The target is the S1 motif domain of exosome complex component Rrp4 from Sulfolobus acidocaldarius.

Target sequence: GDTIIGLVEDIEIYGWVIDIKSFYSAYLPASSLLGRPISPGEDVRRYLDVGDYVIAKIEAFDRTISPVLTVK

Starting minibinder sequence: QLYVEDENFFFAMHEDENGEYGFIAALKKGVSDEEVLEQIKEIIEEAEKQPFSEKLFLETSEKIQKIIDDFLAEQ

In silico complex, binder last:
């Protein structure tokens, strides 16, 4: 799949909402970045916060929570 | 579990449900210049044409680090 540059636009308990410069947003689970589940009490903002950028294949993003990765 | 964490970026490998791998780079806003982001995207795209290896991961991380270091040196 395509590699994209996304902007962190919001914080969730288990990951990040990413603006992917298209008609739709995506969700990046923290477990995808860390390779493990987030620990109890761990704050995902330690790794990424609003205004930071992520570069990854579109397949790295979770569509089940915000399935807007299709054409709008 | 391979990742590199630095003050300005985080770099990791992930595998999807089919066993295909991809790299994830996360950059802090202080180094998130448009040209920096595009250069890193190109490095990742080129690297992903090869089968995964620890050597590939580390070499790719070093290329990304150099781009960030060069950007910071020019500020």

All structures and binding changes here are computed predictions, not laboratory measurements.

Trial 1. Here p.Ala26Trp sharply lowers predicted binding relative to the starting design, which serves as the reference until a variant beats it. Ala26, on the binder's third strand, rests against target Leu48. Tryptophan also reaches target Leu33 and Val54, but binder Ile24 loses its hold on target Ser32 and Leu33. The large ring probably crowds the site, making its new contacts at a neighbour's expense.

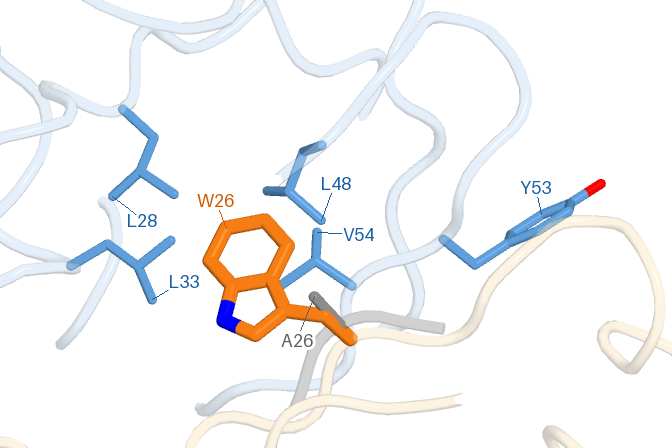
The p.Ala26Trp swap, with the old side chain in gray, the new one in orange, and target Leu28, Leu33, Leu48, Tyr53 and Val54 in blue. Dashes in these pictures mark polar contacts in a single prediction; the description keeps to bonds found in a majority of the models.

Trial 2. The verdict on the p.Ala26Arg variant: it is predicted to bind the target worse. Arginine keeps the contact with target Leu48 and hydrogen-bonds to the backbone of target Tyr47, while binder Lys28 loses its own bond to that backbone. Binder Ile24 also leaves target Ser32, and binder Glu48 gains a hydrogen bond to target Thr3. With both large replacements faring poorly, position 26 appears to suit a small side chain.

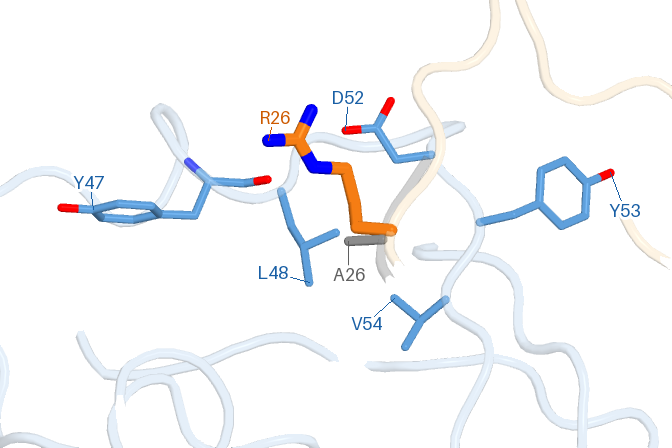
The p.Ala26Arg swap beside target Tyr47, Leu48, Asp52, Tyr53 and Val54.

Trial 3. Against the target, the modelled p.Glu38Leu variant performs on par with the reference. Position 38, in the binder's first helix, only grazes target Ile5 as either glutamate or leucine. A hydrophobic side chain generally helps when it can be buried, and this one seems too far away. Like any swap that merely ties, it is not carried forward.

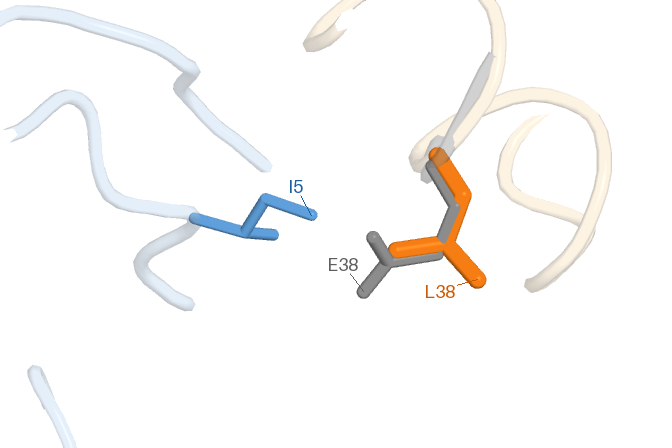
The p.Glu38Leu swap near target Ile5.

Trial 4. The p.Leu27Tyr swap seems to diminish predicted affinity. Position 27, on the binder's third strand, pairs with target Tyr53 through a main-chain hydrogen bond, which survives. The losses lie elsewhere: the salt bridge from binder Lys28 to target Asp52 breaks, binder Leu37 leaves target Ile55, and binder Ile24 leaves target Ser32. The aromatic ring may be too bulky to fit without shifting its surroundings.

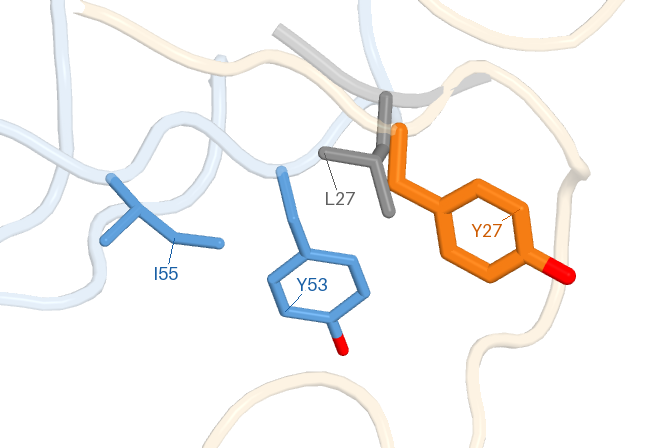
The p.Leu27Tyr swap with target Tyr53 and Ile55.

Trial 5. Evaluating p.Lys29Arg gives a binder expected to bind about as strongly as the reference. Lys29, in a binder loop, hydrogen-bonds to the backbone of target Val50, lies against target Gly51, and bonds through its own backbone to target Asp52. Arginine retains only the Asp52 bond, and binder Ile24 again leaves target Ser32. Those lost contacts apparently count for little. Lys29 stays.

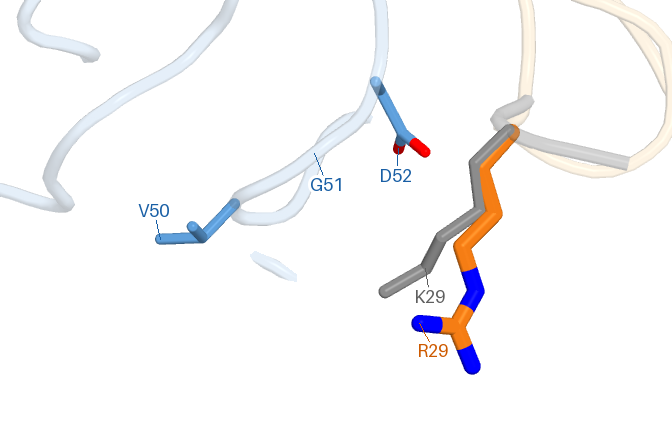
The p.Lys29Arg swap alongside target Val50, Gly51 and Asp52.

Trial 6. Here p.Gln1Glu keeps computed binding steady. Glutamine at the binder's N terminus sits against target Gly35, whereas glutamate only brushes target Leu34 and Gly35. Chain ends are often mobile and exposed to water, which could explain why neither the added charge nor the looser contact matters much.

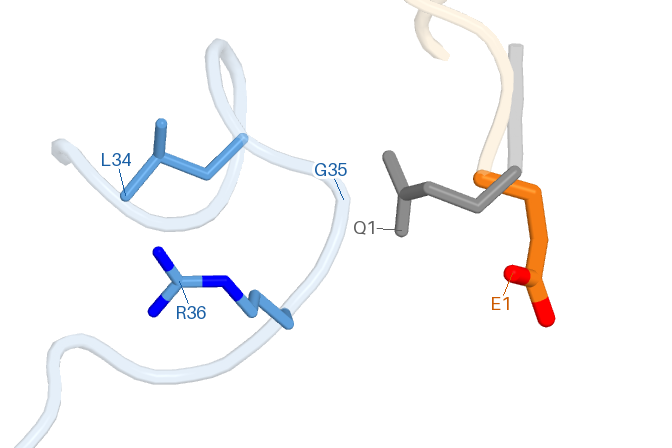
The p.Gln1Glu swap near target Leu34, Gly35 and Arg36.

Trial 7. The result for the p.Tyr21Glu variant: it binds about the same in the prediction. Tyr21, on the binder's third strand, uses its backbone to hydrogen-bond with target Lys57, while glutamate hardly meets that residue. Binder Glu48 gains a hydrogen bond to target Thr3, and binder Ile24 parts from target Ser32. Either the Lys57 bond contributes little or the new bond offsets it. The reference is unchanged.

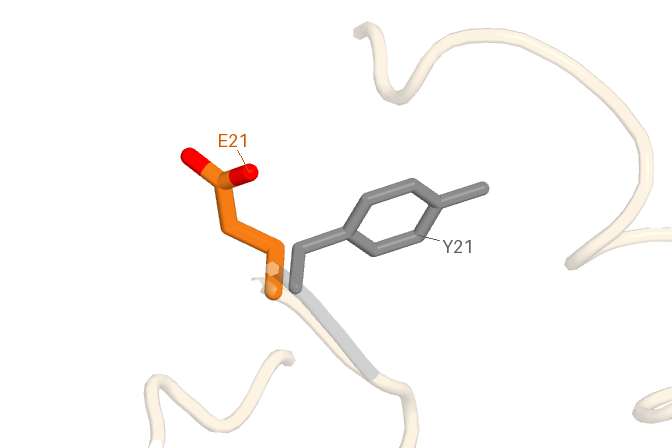
The p.Tyr21Glu swap, with no target residue near enough to be drawn.

Trial 8. Against the target, the p.Glu45Leu variant is predicted to match the reference. Both side chains lean on target Thr3 from the binder's first helix. Binder Lys41 picks up a hydrogen bond to the Thr3 backbone, and binder Ile24 slips off target Ser32. The negative charge at position 45 looks dispensable, but a more hydrophobic surface brings no evident benefit.

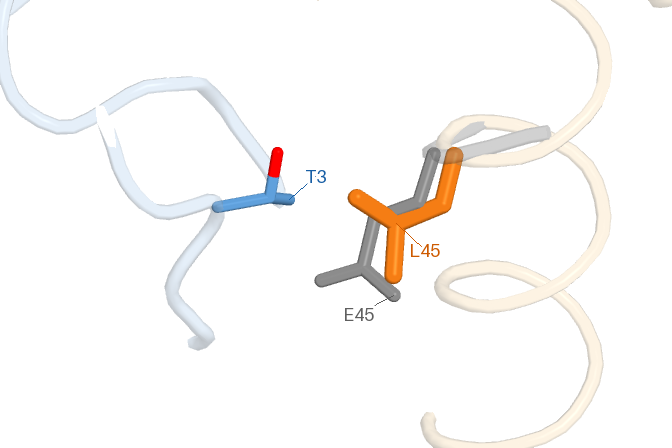
The p.Glu45Leu swap next to target Thr3.

Trial 9. The p.Leu27Glu swap appears to weaken modelled affinity. The main-chain bond to target Tyr53 holds, but binder Lys28 loses both its salt bridge with target Asp52 and its bond to the backbone of target Tyr47. Binder Ile24 also loses target Ser32. A carboxylate is plausibly a poor match for the largely nonpolar surroundings of target Tyr53 and Ile55, and may unsettle the adjoining binder loop.

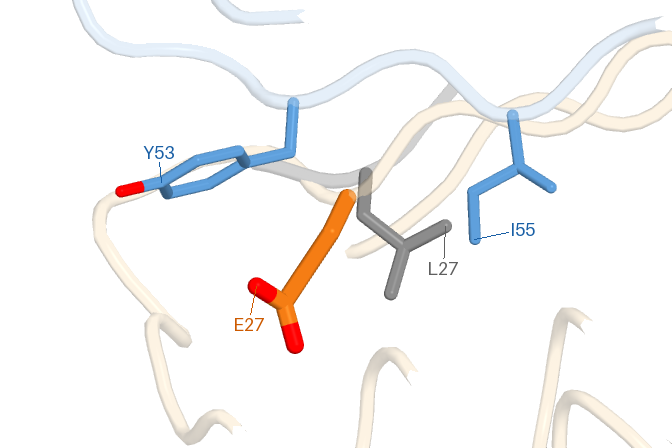
The p.Leu27Glu swap with target Tyr53 and Ile55.

Trial 10. Evaluating p.Ala25Tyr gives a binder predicted to bind far more weakly than the reference. Ala25, on the binder's third strand, pairs backbone to backbone with target Ile55. Tyrosine preserves that bond and adds packing against Ile55, so the contacts do not explain the drop. One possibility is lack of room, since binder Leu37, Ile40, Lys41 and Ile44 already gather around the same target residue.

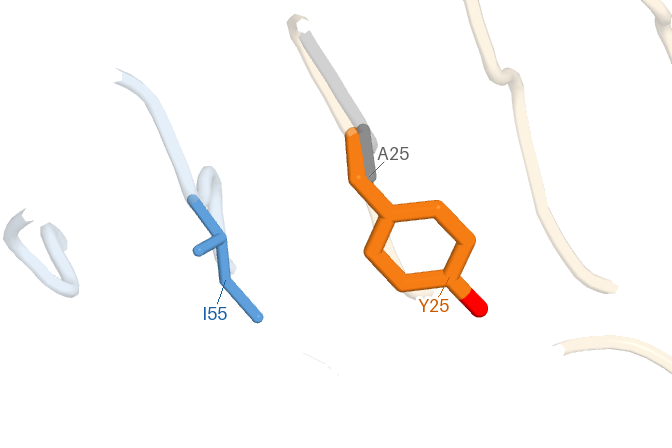
The p.Ala25Tyr swap beside target Ile55.

Trial 11. Here p.Glu5Lys leaves predicted binding about where it was. Glu5, on the binder's first strand, only skims target Tyr47. Lysine settles against that tyrosine, while binder Ile24 loses contact with target Ser32. The charge reversal is tolerated, but the extra packing yields no net gain, so Glu5 stays.

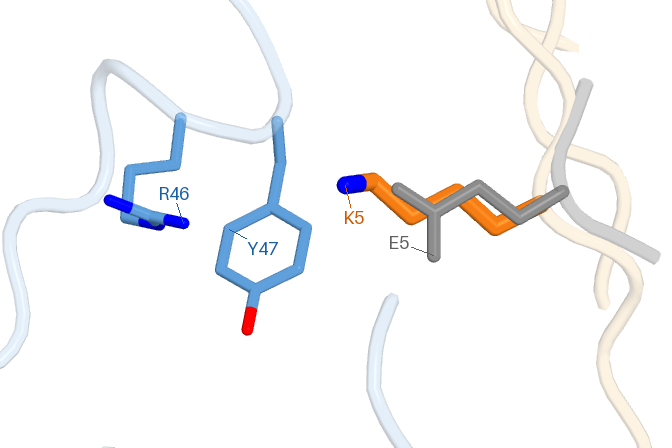
The p.Glu5Lys swap near target Arg46 and Tyr47.

Trial 12. The verdict on the p.Ala12Ser variant: it is predicted to bind the target better. Ala12, on the binder's second strand, makes only glancing contact with target Leu33. Serine hydrogen-bonds to the Leu33 backbone, and no other contact is lost. The likely advantage is that a hydroxyl satisfies a polar main-chain group while adding very little bulk. This variant becomes the reference, and Ser12 is carried forward.

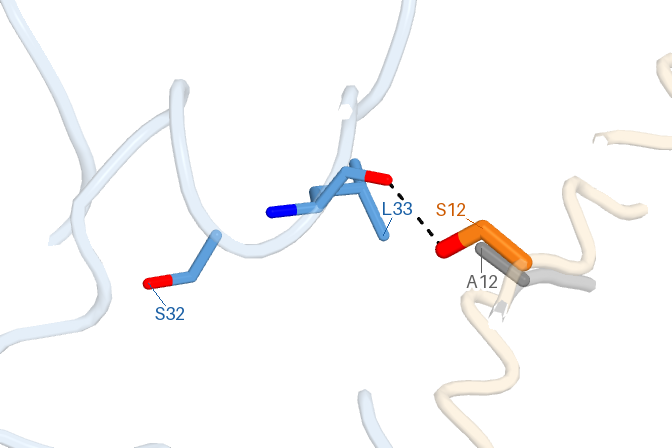
The p.Ala12Ser swap beside target Ser32 and Leu33.

Trial 13. Against the target, the modelled p.Lys41Arg variant performs on par with the new reference. From the binder's first helix, Lys41 lies across target Thr3, Ile5 and Ile55. Arginine does likewise and adds a hydrogen bond to the Thr3 backbone, while binder Leu37 loses target Ile55. Both side chains have a long aliphatic stem, which may matter more here than the charged tip. Lys41 stays.

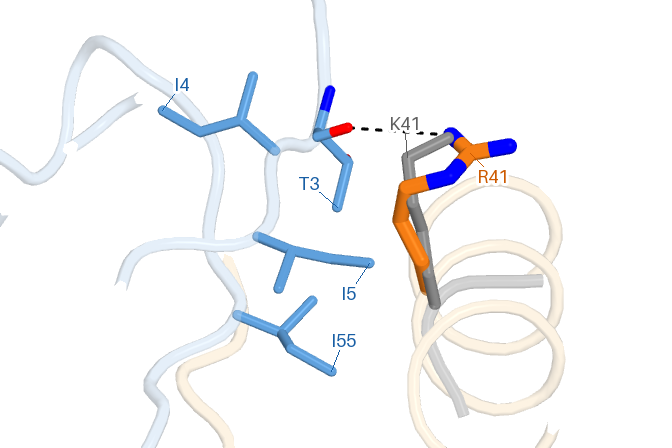
The p.Lys41Arg swap with target Thr3, Ile4, Ile5 and Ile55.

Trial 14. The p.Leu27Arg swap seems to reduce computed affinity. Backbone pairing with target Tyr53 persists, and binder His14 gains a hydrogen bond to target Ser32. However, binder Ala26 leaves target Leu48, binder Leu37 leaves target Ile55, and binder Lys28 loses its salt bridge with target Asp52. That bridge also breaks with tyrosine and glutamate at position 27, suggesting that a large ring or a charge of either sign disturbs the neighbouring lysine.

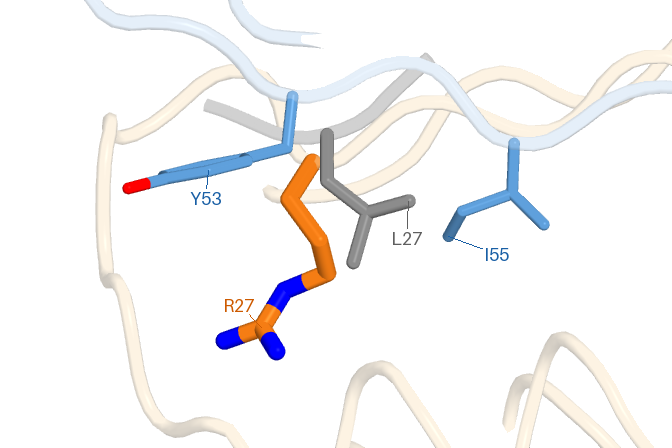
The p.Leu27Arg swap with target Tyr53 and Ile55.

Trial 15. Evaluating p.Leu27Ile gives a binder expected to bind more strongly than the reference. Isoleucine makes the same main-chain bond to target Tyr53 as leucine, and the contacts offer no explanation for the gain. It retains leucine's size and nonpolar character, unlike the earlier replacements, and its beta-branched shape generally favors strands, so it may steady the paired segment. The reference now carries both Ser12 and Ile27.

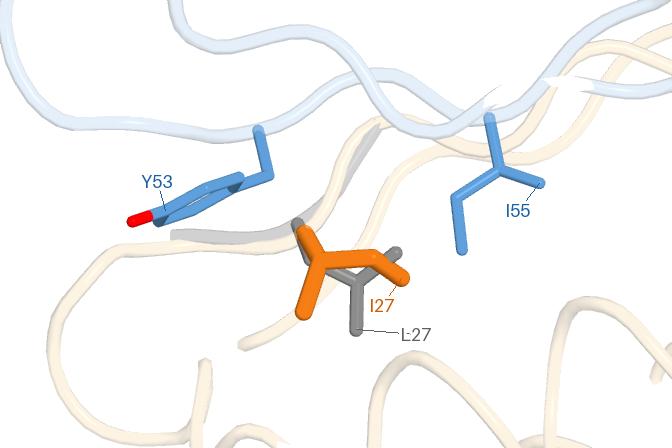
The p.Leu27Ile swap with target Tyr53 and Ile55.

Trial 16. Here p.Lys41Arg, applied to the updated reference, again keeps predicted binding steady. Arginine preserves lysine's packing against target Thr3, Ile5 and Ile55 and bonds to the Thr3 backbone. Binder Ile44 now touches Thr3 too, and binder Glu48 hydrogen-bonds to it. Meanwhile, binder Glu45 comes close to the like-charged target Asp2, and binder His14 leaves target Ala60. These gains and losses may cancel, and the swap is set aside.

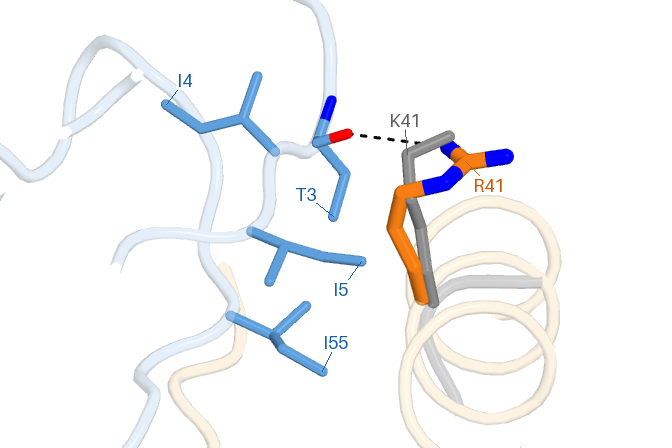
The p.Lys41Arg swap alongside target Thr3, Ile4, Ile5 and Ile55.

Trial 17. The result for the p.Ile44Leu variant: its computed binding is about the same. Either isomer rests against target Ile55 from the binder's first helix, although with leucine binder His14 loses target Ala60. This helical position seems less particular about branching than strand position 27. Ile44 stays.

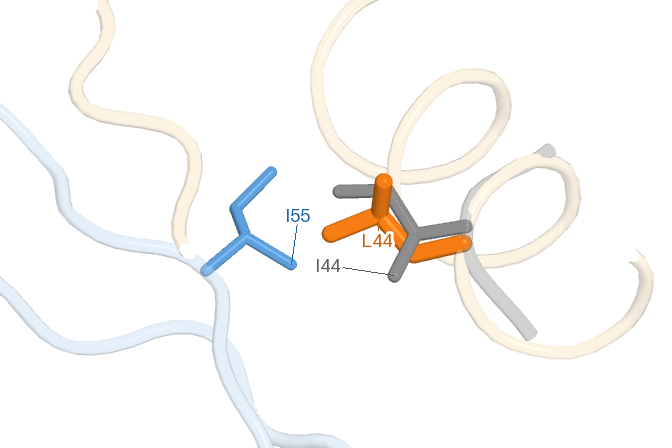
The p.Ile44Leu swap next to target Ile55.

Trial 18. Against the target, the p.Ile24Leu variant is predicted to perform worse than the reference. Ile24, on the binder's third strand, nestles against target Ser32, Leu33 and Ala56. Leucine keeps Leu33 and Ala56, gives up Ser32, and reaches target Leu28 and Val54. Losing Ser32 is unlikely to be the whole cause, since several neutral swaps do the same. Isoleucine's shape or strand preference more plausibly matters, as at position 27.

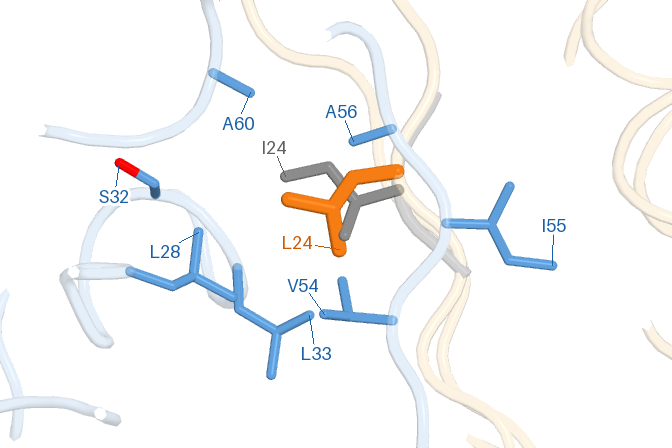
The p.Ile24Leu swap among target Leu28, Ser32, Leu33, Val54, Ile55, Ala56 and Ala60.

Trial 19. The p.Glu45Ile swap seems to leave predicted affinity intact. Isoleucine touches target Thr3 from the binder's first helix just as glutamate does, and nothing else changes. Together with the leucine result, this suggests that position 45 has little to gain from hydrophobicity. Glu45 stays.

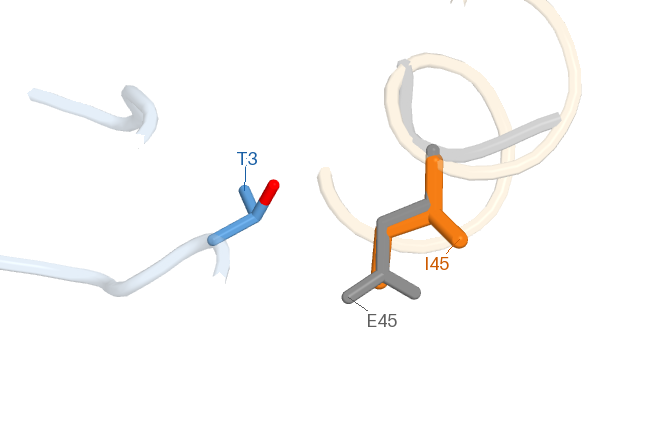
The p.Glu45Ile swap next to target Thr3.

The best design overall carries p.Ala12Ser and p.Leu27Ile. It is predicted to bind better than the starting design, and its interface is modelled with confidence.

Final sequence: QLYVEDENFFFSMHEDENGEYGFIAAIKKGVSDEEVLEQIKEIIEEAEKQPFSEKLFLETSEKIQKIIDDFLAEQ

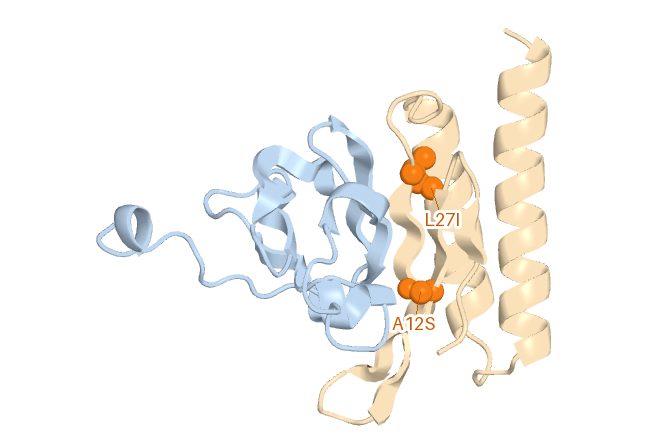
The whole final complex, with the target in pale blue, the binder in pale orange, and the side chains from p.Ala12Ser and p.Leu27Ile as orange spheres.

The predictions favor a binder that pairs a strand with the target's, joining the backbones of binder positions 25 and 27 to target Ile55 and Tyr53. Binder Leu37, Ile40, Lys41 and Ile44 cover target Ile55 from the helix, where leucine at 44 or arginine at 41 serves about as well. Just past the strand, binder Lys28 forms a salt bridge with target Asp52 that looks worth preserving, although no swap tests it directly. At binder position 12, the preference is for serine, whose small polar side chain can reach the backbone of target Leu33. Binder positions 1, 5, 21, 29, 38 and 45 tolerate the swaps tried without benefiting.

The modelled interface is most demanding at binder positions 24 to 27. It favors beta-branched, hydrophobic isoleucine at 24 and 27, with small alanines at 25 and 26 between them. It disfavors a charge or an aromatic ring at 27, leucine at 24, and bulky side chains at 25 or 26, even when they touch more of the target.